The target is a Rieske domain-containing protein from Pseudomonadota, and the sequence shown may be just one domain of it.

Target sequence: MTWHPAASADLNGKTMLGVEIAGRDIALCKVGDAVFATGNICTHQHAYMTDGYLEDGCIECPLHQAVFDVKTGEVLDGPAREPLPVYPVKMAEGQVWVELPD

The starting design is a 92-residue helical minibinder: DLAELLDFARQYEEFRRVLAKFRGGPLTEAQRRAIRENPALVREFGKFLRKAFVVLEDEPERLGLDEATRRAMLADVYAGQEKYHEIREVLR

The predicted pose of the binder on its target:
Amino acid sequence: MTWHPAASADLNGKTMLGVEIAGRDIALCKVGDAVFATGNICTHQHAYMTDGYLEDGCIECPLHQAVFDVKTGEVLDGPAREPLPVYPVKMAEGQVWVELPD
Amino acid sequence: DLAELLDFARQYEEFRRVLAKFRGGPLTEAQRRAIRENPALVREFGKFLRKAFVVLEDEPERLGLDEATRRAMLADVYAGQEKYHEIREVLR
């Protein structure tokens, strides 16, 4: 497990931002003042979650509208059967940091 | 099984009525206003799309539909999904 700088704290003015870190596709999601990190590949079929929609802490895949909780990765609705991976986040030095497996 | 098919058929007909209100071309200002005033309807539209992808595409034998009917319904669902993306952009 290693902390990686992922993005500016304001997510470049967006509510969602997709980044690739250490070979992993990560979705950064802003909910209120907090930022959460999930995998950015839908567990149903390969699509970037950040091409979809974020509302009230729920992220919706653009391909088949599968809905996940960004805090826990749990499937809330739709065809997905597996949760999104979630990763620890911290804010430091004006940046979002994500802790990823080695 | 028969109850699931009939329930889906009812939802599908409601979906088609909603889709028909969004005729081809860009959303009009009246349509954009209607979308902003009816977020629950937008959520129900998305909910139907999620169910339809499961029962028509992922599990194609689930409802016992013949292939031609299933494919025709699924084509409408994909057309609805394209319009759904336009609708969701209004709410973004």
């Amino acid at each position: 497990m290693t902390w990686h700088p992922a993005a500016s704290a304001d997510l470049n003015g967006k509510t969602m931002l997709g980044v690739e870190i250490a070979g992993r596709d990560i979705a950064l999601c802003k909910v209120g003042d907090a930022v959460f990190a999930t995998g950015n590949i839908c567990t149903h079929q390969h699509a970037y979650m950040t091409d979809g929609y974020l509302e009230d802490g729920c992220i919706e895949c653009p391909l088949h509208q599968a809905v996940f909780d960004v805090k826990t990765g749990e499937v809330l609705d739709g065809p997905a059967r597996e949760p999104l991976p979630v990763y620890p986040v911290k804010m430091a030095e004006g940046q979002v940091w994500v802790e990823l497996p080695d | 099984d028969l109850a699931e098919l009939l329930d889906f058929a009812r939802q599908y007909e409601e979906f088609r009525r909603v889709l028909a209100k969004f005729r081809g071309g860009p959303l009009t200002e009246a349509q954009r206003r209607a979308i902003r005033e009816n977020p629950a309807l937008v959520r129900e539209f998305g909910k139907f799309l999620r169910k339809a992808f499961v029962v028509l595409e992922d599990e194609p034998e689930r409802l016992g539909l013949d292939e031609a009917t299933r494919r025709a319904m699924l084509a409408d669902v994909y057309a609805g999904q394209e319009k759904y993306h336009e609708i969701r952009e209004v709410l973004r």

The site on the target combines strand residues, including Tyr53, Glu55, Glu60 and Gln65, with loops carrying His44, Pro62 to His64, Asp77 to Pro79, and Arg81. All structures and binding effects described here are computed, not measured in a laboratory. Each variant is made from, and compared with, the best design so far, called the incumbent.

## Variant 1

Problem: What does Gln81Arg, in the binder's helix 4, do to predicted affinity?

Solution: It rises, and this variant becomes the incumbent. Glutamine hydrogen-bonds to the target's Gln65 and Leu63 backbone. Arginine keeps only the backbone bond but also lies against Leu63, while binder Leu49 loses touch with Gln65. The longer side chain may fit this loop better.

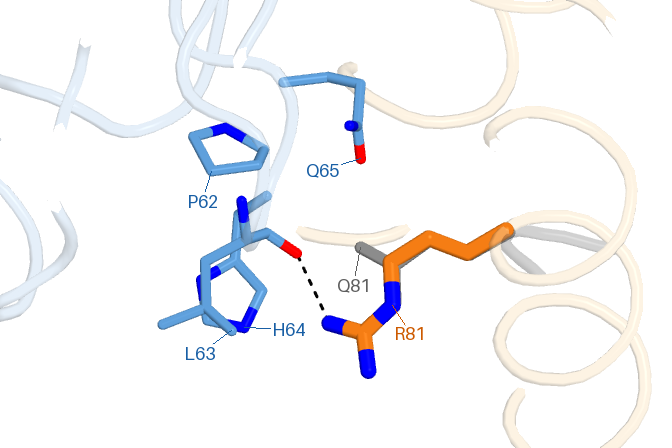
Gln81Arg, with the old side chain gray, the new one orange, and target Pro62, Leu63, His64 and Gln65 blue. Each close-up shows one of several predicted models, with close polar atoms joined by dashes; only those that persist from model to model count as bonds in the text.

## Variant 2

Problem: How does the binder fare with Ala9Leu in helix 1, plus Ala68Glu and His85Asn in helix 4?

Solution: Predicted affinity is about the same, so the incumbent stays. Positions 9 and 68 make no lasting target contact. Asn85 keeps histidine's hydrogen bond to the target's Pro62 backbone and trades packing against Tyr53 for a backbone hydrogen bond. Binder Arg88 gains a salt bridge to target Glu60, without evident net benefit.

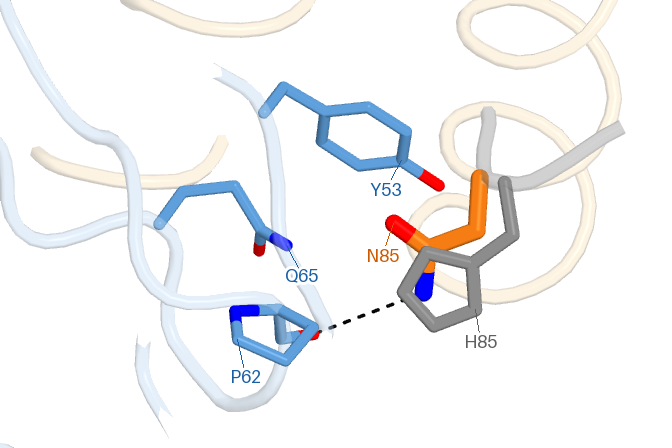
His85Asn beside target Tyr53, Pro62 and Gln65.

## Variant 3

Problem: What follows from Arg50His in helix 3 and Arg92Tyr at the binder's C-terminus?

Solution: Predicted affinity falls sharply, and no reliable binding pose emerges. In the incumbent, Arg50 forms salt bridges with target Glu60 and Asp77, while Arg92 bonds to the Gly52 backbone and rests on Tyr53. Histidine, shorter and mostly neutral, probably cannot bridge both acids, though either mutation could be responsible.

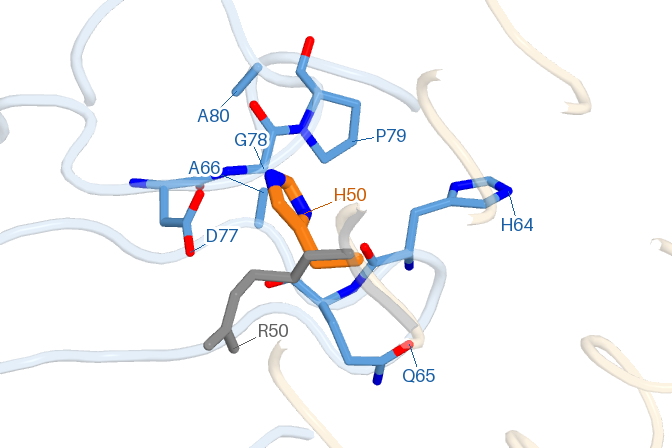
Arg50His, laid onto the incumbent's pose, near target Gln65, Asp77 and Gly78.

## Variant 4

Problem: What happens with Arg50Lys and Phe53Tyr in helix 3, together with Arg88Met in helix 4?

Solution: The modelled interaction gets much weaker, and the binder cannot be placed with confidence. Lysine keeps the charge but lacks arginine's broad hydrogen-bonding head. Tyrosine adds a hydroxyl to the ring that meets target His64, and methionine cannot reproduce Arg88's salt bridge to target Glu55. Their separate costs are unknown.

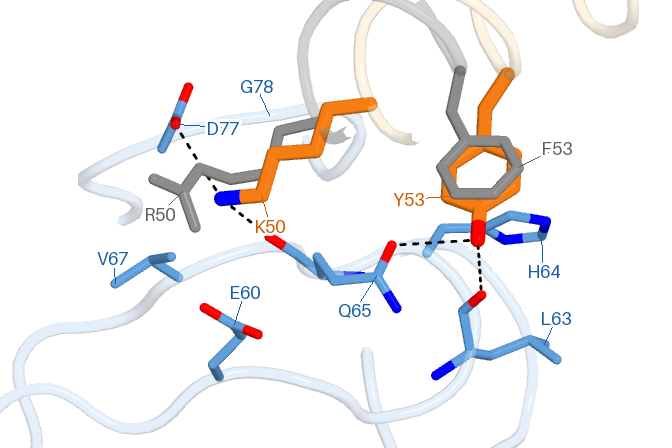
Arg50Lys and Phe53Tyr among target Glu60, His64, Gln65 and Asp77.

## Variant 5

Problem: What is the effect of Arg88Trp alone, in helix 4?

Solution: Predicted affinity falls, and the pose becomes uncertain. Arg88 lies against target Tyr53 while pairing with Glu55. Tryptophan offers a packing surface but no charge, which suggests that bulk alone does not satisfy this position.

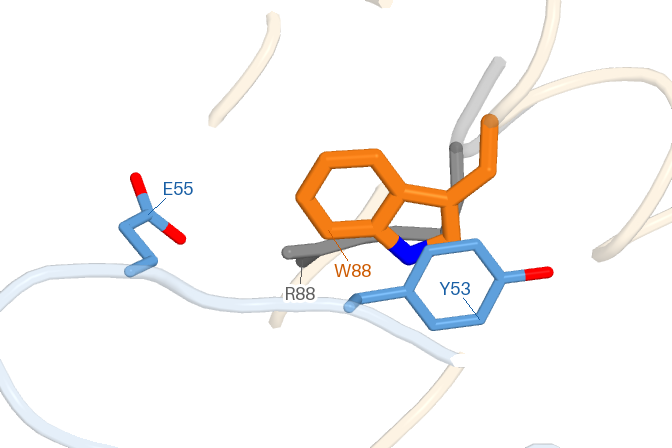
Arg88Trp beside target Tyr53 and Glu55.

## Variant 6

Problem: Does Arg33Ala, in helix 2, alter the modelled interaction?

Solution: Its strength hardly changes, and the incumbent remains. Neither side chain steadily touches the target, so this arginine appears dispensable.

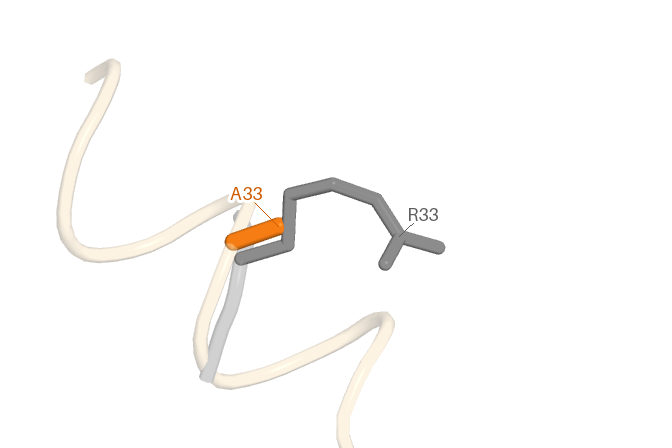
Arg33Ala, with no target residue close enough to draw.

## Variant 7

Problem: How does the binder's loop mutation Leu63Val combine with His85Asn?

Solution: Predicted affinity holds about level, and neither mutation is kept. Binder position 63 stays off the interface. Asn85 again hydrogen-bonds to target Tyr53 and Pro62, and binder Arg88 again reaches Glu60, as in variant 2.

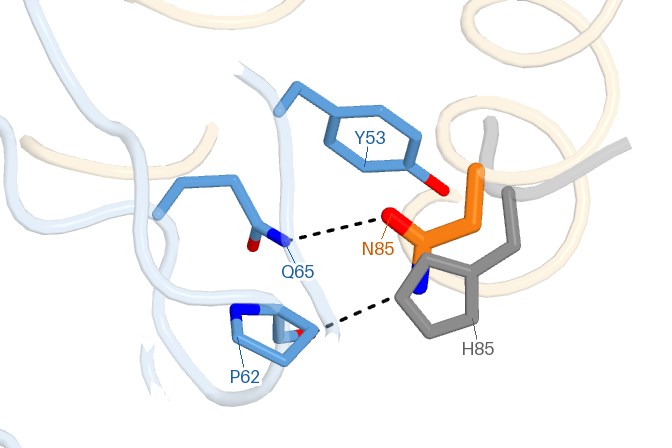
His85Asn with target Tyr53, Pro62 and Gln65.

## Variant 8

Problem: What comes of Arg50Phe and Asp58Ser in helix 3, with Arg81Trp in helix 4?

Solution: The modelled interaction becomes far weaker, with no dependable pose. Phenylalanine cannot form Arg50's salt bridges, and the other mutations replace residues that hydrogen-bond to target His44 and the Leu63 backbone. Lost polar contacts are a likely cause, but no single mutation can be blamed.

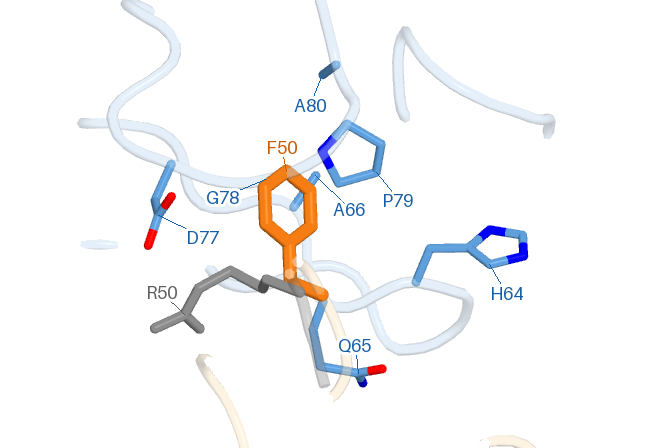
Arg50Phe, overlaid on the incumbent's pose, near target Gln65, Asp77 and Gly78.

## Variant 9

Problem: Where does predicted affinity go with Gln11Glu in helix 1, Ile35Val in helix 2 and His85Asn?

Solution: It rises, and all three mutations enter the new incumbent. Positions 11 and 35 have no steady target contact. Asn85 now hydrogen-bonds to target Gln65 as well as Tyr53 and Pro62, although binder Arg43 loses a salt bridge to Glu55. The Gln65 bond, absent in variants 2 and 7, may make the difference, but the accompanying mutations could also contribute.

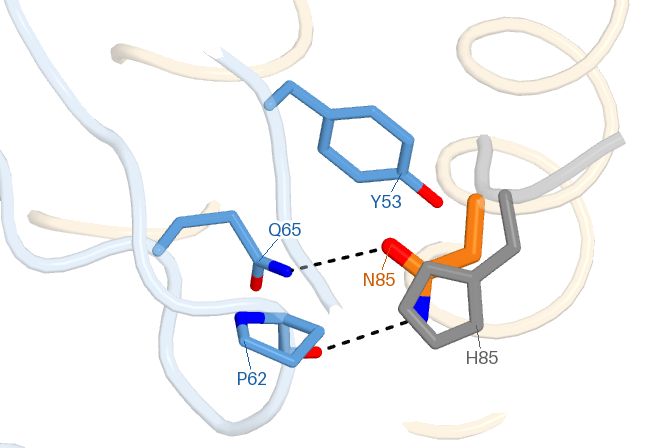
His85Asn near target Tyr53, Pro62 and Gln65.

## Variant 10

Problem: What do Arg50Pro and Val54Ala, both in helix 3, do?

Solution: Predicted affinity falls steeply, leaving no trustworthy pose. Proline cannot replace Arg50's salt bridges or its bond to the target's Gln65 backbone, and it may distort the helix. Alanine also shrinks the side chain that rests on target Pro79.

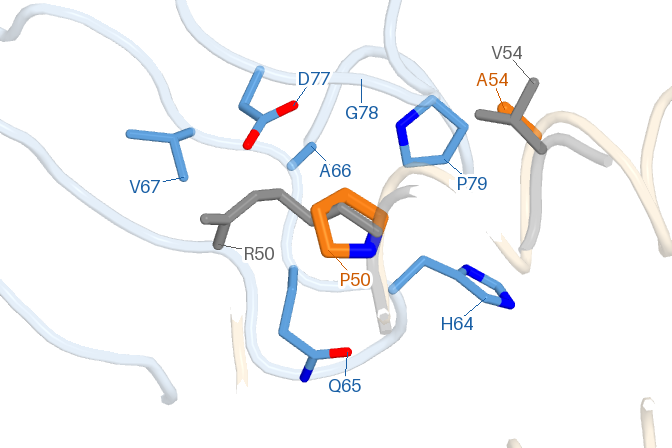
Arg50Pro and Val54Ala facing target Gln65, Val67, Asp77 and Pro79.

## Variant 11

Problem: How does the design respond to Phe53Ile in helix 3, with Asn85Tyr and Arg88Leu in helix 4?

Solution: A much weaker modelled interaction results, and the pose is unresolved. The mutations remove the ring against target His64, put a bulky ring in Asn85's polar niche, and delete the charge paired with target Glu55 and Glu60. Any of these might matter.

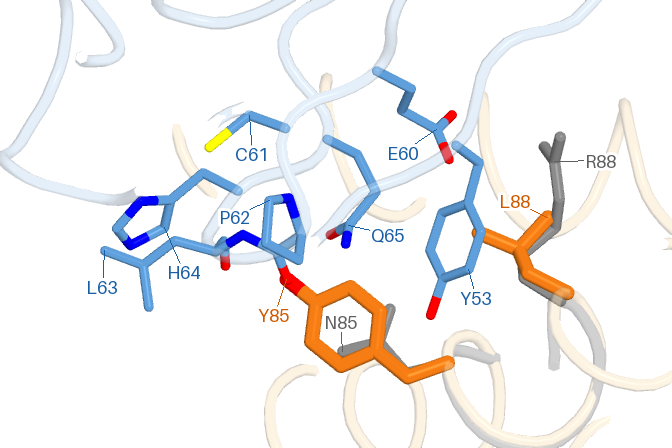
Asn85Tyr and Arg88Leu, laid onto the incumbent's pose, near target Tyr53, Glu60, Pro62 and Gln65.

## Variant 12

Problem: What about Arg17Ala in helix 1, with the loop mutations Arg23Glu and Leu65Phe?

Solution: Predicted affinity is essentially unchanged, so the incumbent stands. None of these binder positions engages the target before or after, which may explain why even a charge reversal is tolerated.

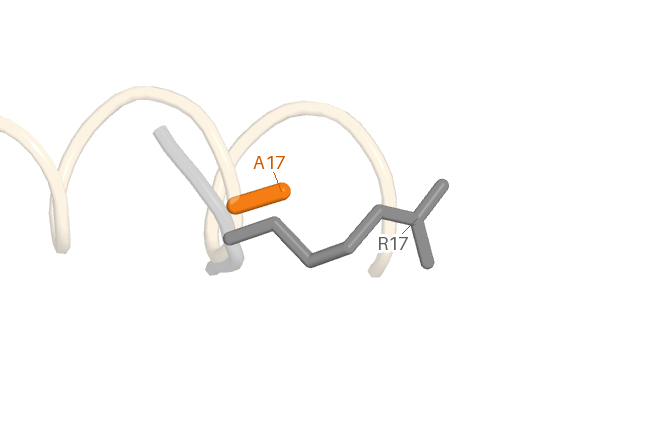
Arg17Ala, with no target residue near enough to show.

## Variant 13

Problem: What does Arg81Phe, in the binder's helix 4, do on its own?

Solution: The modelled interaction gets far weaker, and no convincing pose is found. Arginine both touches target Leu63 and hydrogen-bonds to its backbone. Phenylalanine cannot make that bond, which the original glutamine also makes, so a flexible hydrogen-bond donor seems important here.

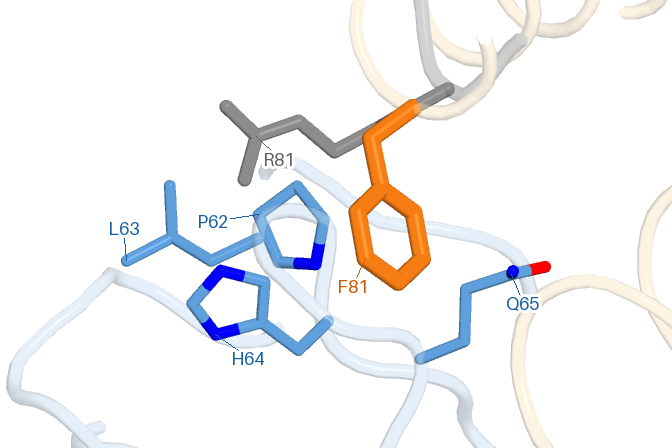
Arg81Phe beside target Pro62, Leu63, His64 and Gln65.

## Variant 14

Problem: What results from Asp66Ser in a binder loop and Glu82Asp in helix 4?

Solution: Predicted affinity rises sharply, making this variant the incumbent. Neither position has a steady target contact, before or after, but binder Tyr78 now packs against target His64 and hydrogen-bonds to it. The mutations may act indirectly by adjusting how helix 4 sits, though their contributions cannot be separated.

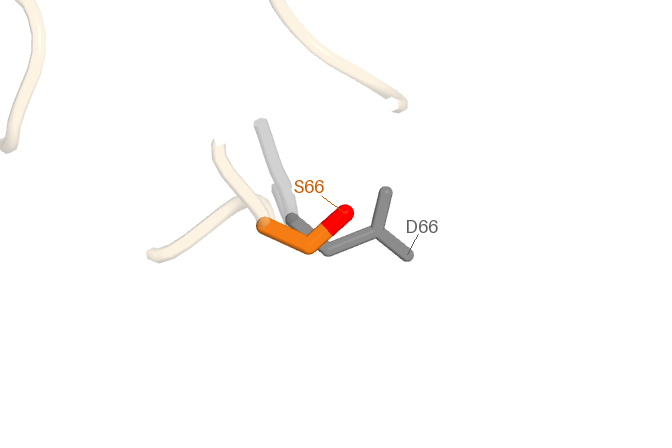
Asp66Ser, with no target residue within drawing range.

## Variant 15

Problem: What happens when Glu14Arg in helix 1 joins the reversions Arg81Gln and Asn85His?

Solution: There is a large fall in predicted affinity. Position 14 remains off the interface. Gln81 regains its bond to target Gln65, but His85 lacks asparagine's bond to that residue, and binder Tyr78 stops packing against His64. These losses plausibly outweigh the gain.

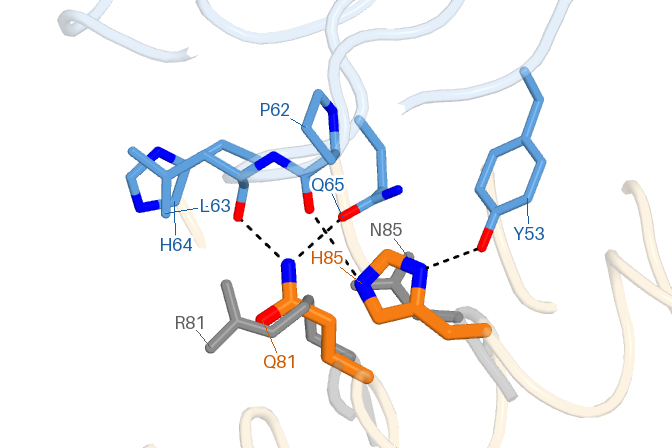
Asn85His and Arg81Gln with target Tyr53, Pro62, Leu63, His64 and Gln65.

## Variant 16

Problem: How do Glu57Tyr in helix 3, Glu59Trp in the following loop and Asn85His fare together?

Solution: The modelled interaction is much weaker. Tyr57 leans on target His64, which glutamate only grazes, but Trp59 forfeits a salt bridge to target Arg81 and His85 drops the Gln65 bond. Other contacts rearrange too: binder Asp58, for example, leaves target His44 for Arg81, and binder Arg88 loses Glu60. The new contacts apparently fail to compensate.

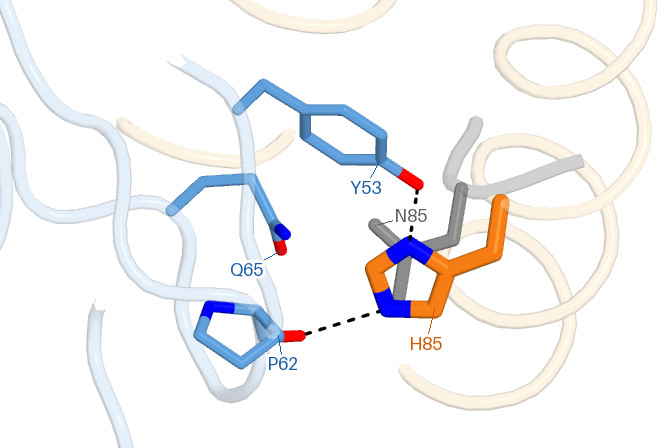
Asn85His beside target Tyr53, Pro62 and Gln65.

## Variant 17

Problem: What is the outcome of Tyr84Ser and Asn85Met in helix 4, plus the terminal Arg92Leu?

Solution: Predicted affinity falls a long way, and the binder's placement is uncertain. Tyr84 hydrogen-bonds to target Glu60 and lies against Glu60 and Gln65, a reach serine probably lacks. Methionine and leucine cannot supply the side-chain hydrogen bonds of Asn85 and Arg92, so the damage may be shared.

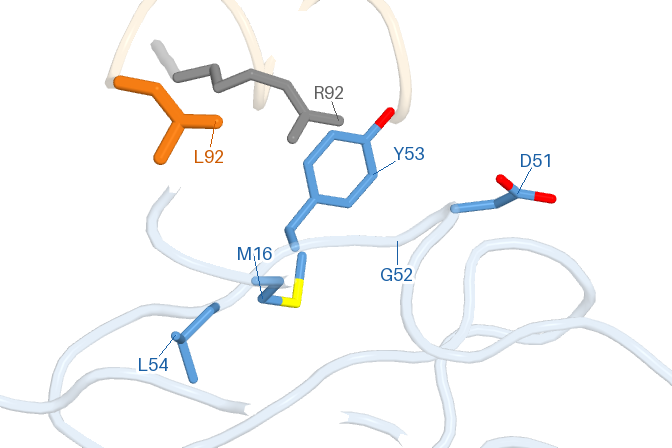
Arg92Leu, overlaid on the incumbent's pose, near target Met16, Asp51, Gly52 and Tyr53.

## Variant 18

Problem: What does Asn85His do by itself?

Solution: It makes the modelled interaction far weaker. Histidine still bonds to target Tyr53 and Pro62, but not to Gln65. Binder Arg50 also loses its bond to the Gln65 backbone, and Tyr78 its packing against His64. Asparagine therefore matters in this incumbent, perhaps because its compact amide supports a wider network around Gln65. Variants 2 and 7 suggest that this advantage depends on the surrounding sequence.

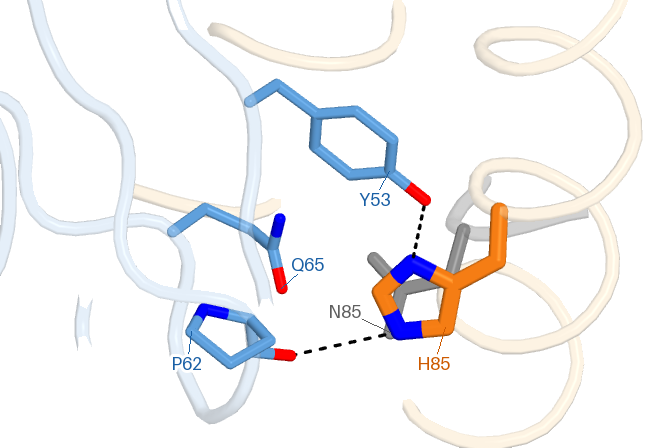
Asn85His facing target Tyr53, Pro62 and Gln65.

## Variant 19

Problem: How does predicted affinity respond to Glu57Lys in helix 3 with Asn85Glu?

Solution: It falls heavily, and no pose is well supported. Glu57 only brushes target His64, whereas Asn85 bonds to the Pro62 backbone. Charged glutamate cannot donate that bond and may be repelled by the site's acids, though the charge reversal at position 57 could also hurt.

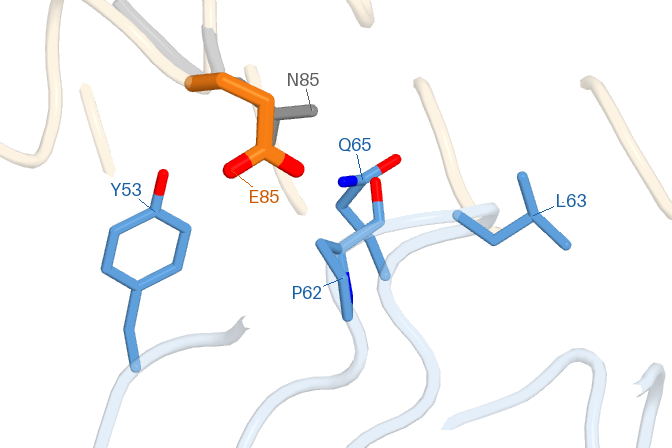
Asn85Glu, laid onto the incumbent's pose, near target Tyr53, Pro62, Leu63 and Gln65.

## The resulting design

The best design is variant 14, with predicted affinity far above the start and a confidently modelled interface. It carries Gln11Glu, Ile35Val, Asp66Ser, Gln81Arg, Glu82Asp and His85Asn.

Final sequence: DLAELLDFAREYEEFRRVLAKFRGGPLTEAQRRAVRENPALVREFGKFLRKAFVVLEDEPERLGLSEATRRAMLADVYAGRDKYNEIREVLR

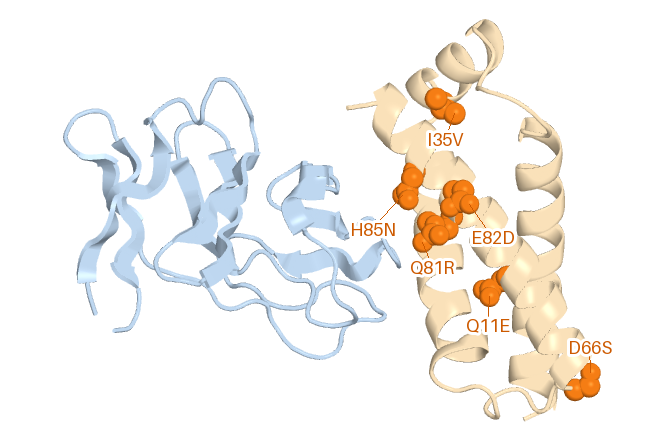
The final complex, with the target pale blue, the binder pale orange and side chains that differ from the start as orange spheres.

## What this target wants

The predictions favor a binder whose helices 3 and 4 bring positive charge to the target's acids and hydrogen-bond donors to its exposed backbone. Single mutations support three choices in helix 4: arginine at 81 for the target's Leu63 backbone, arginine at 88 for Tyr53, Glu55 and Glu60, and asparagine at 85, where it can link Tyr53, Pro62 and Gln65. Binder Arg50, spanning Glu60 and Asp77, also looks central, although it is only ever changed alongside other residues.

Around these, the favored model sets binder Phe53 and Tyr78 against target His64, Tyr84 against Glu60 and Gln65, and Val54 against Pro79. Binder Asp58, Glu59 and Arg92 add polar links to target His44, Arg81 and Gly52, respectively.

Positions away from the interface often tolerate change and may help indirectly. The predictions argue against replacing the interface arginines with aromatic or hydrophobic residues, putting proline in helix 3, or placing a bulky or acidic side chain at position 85.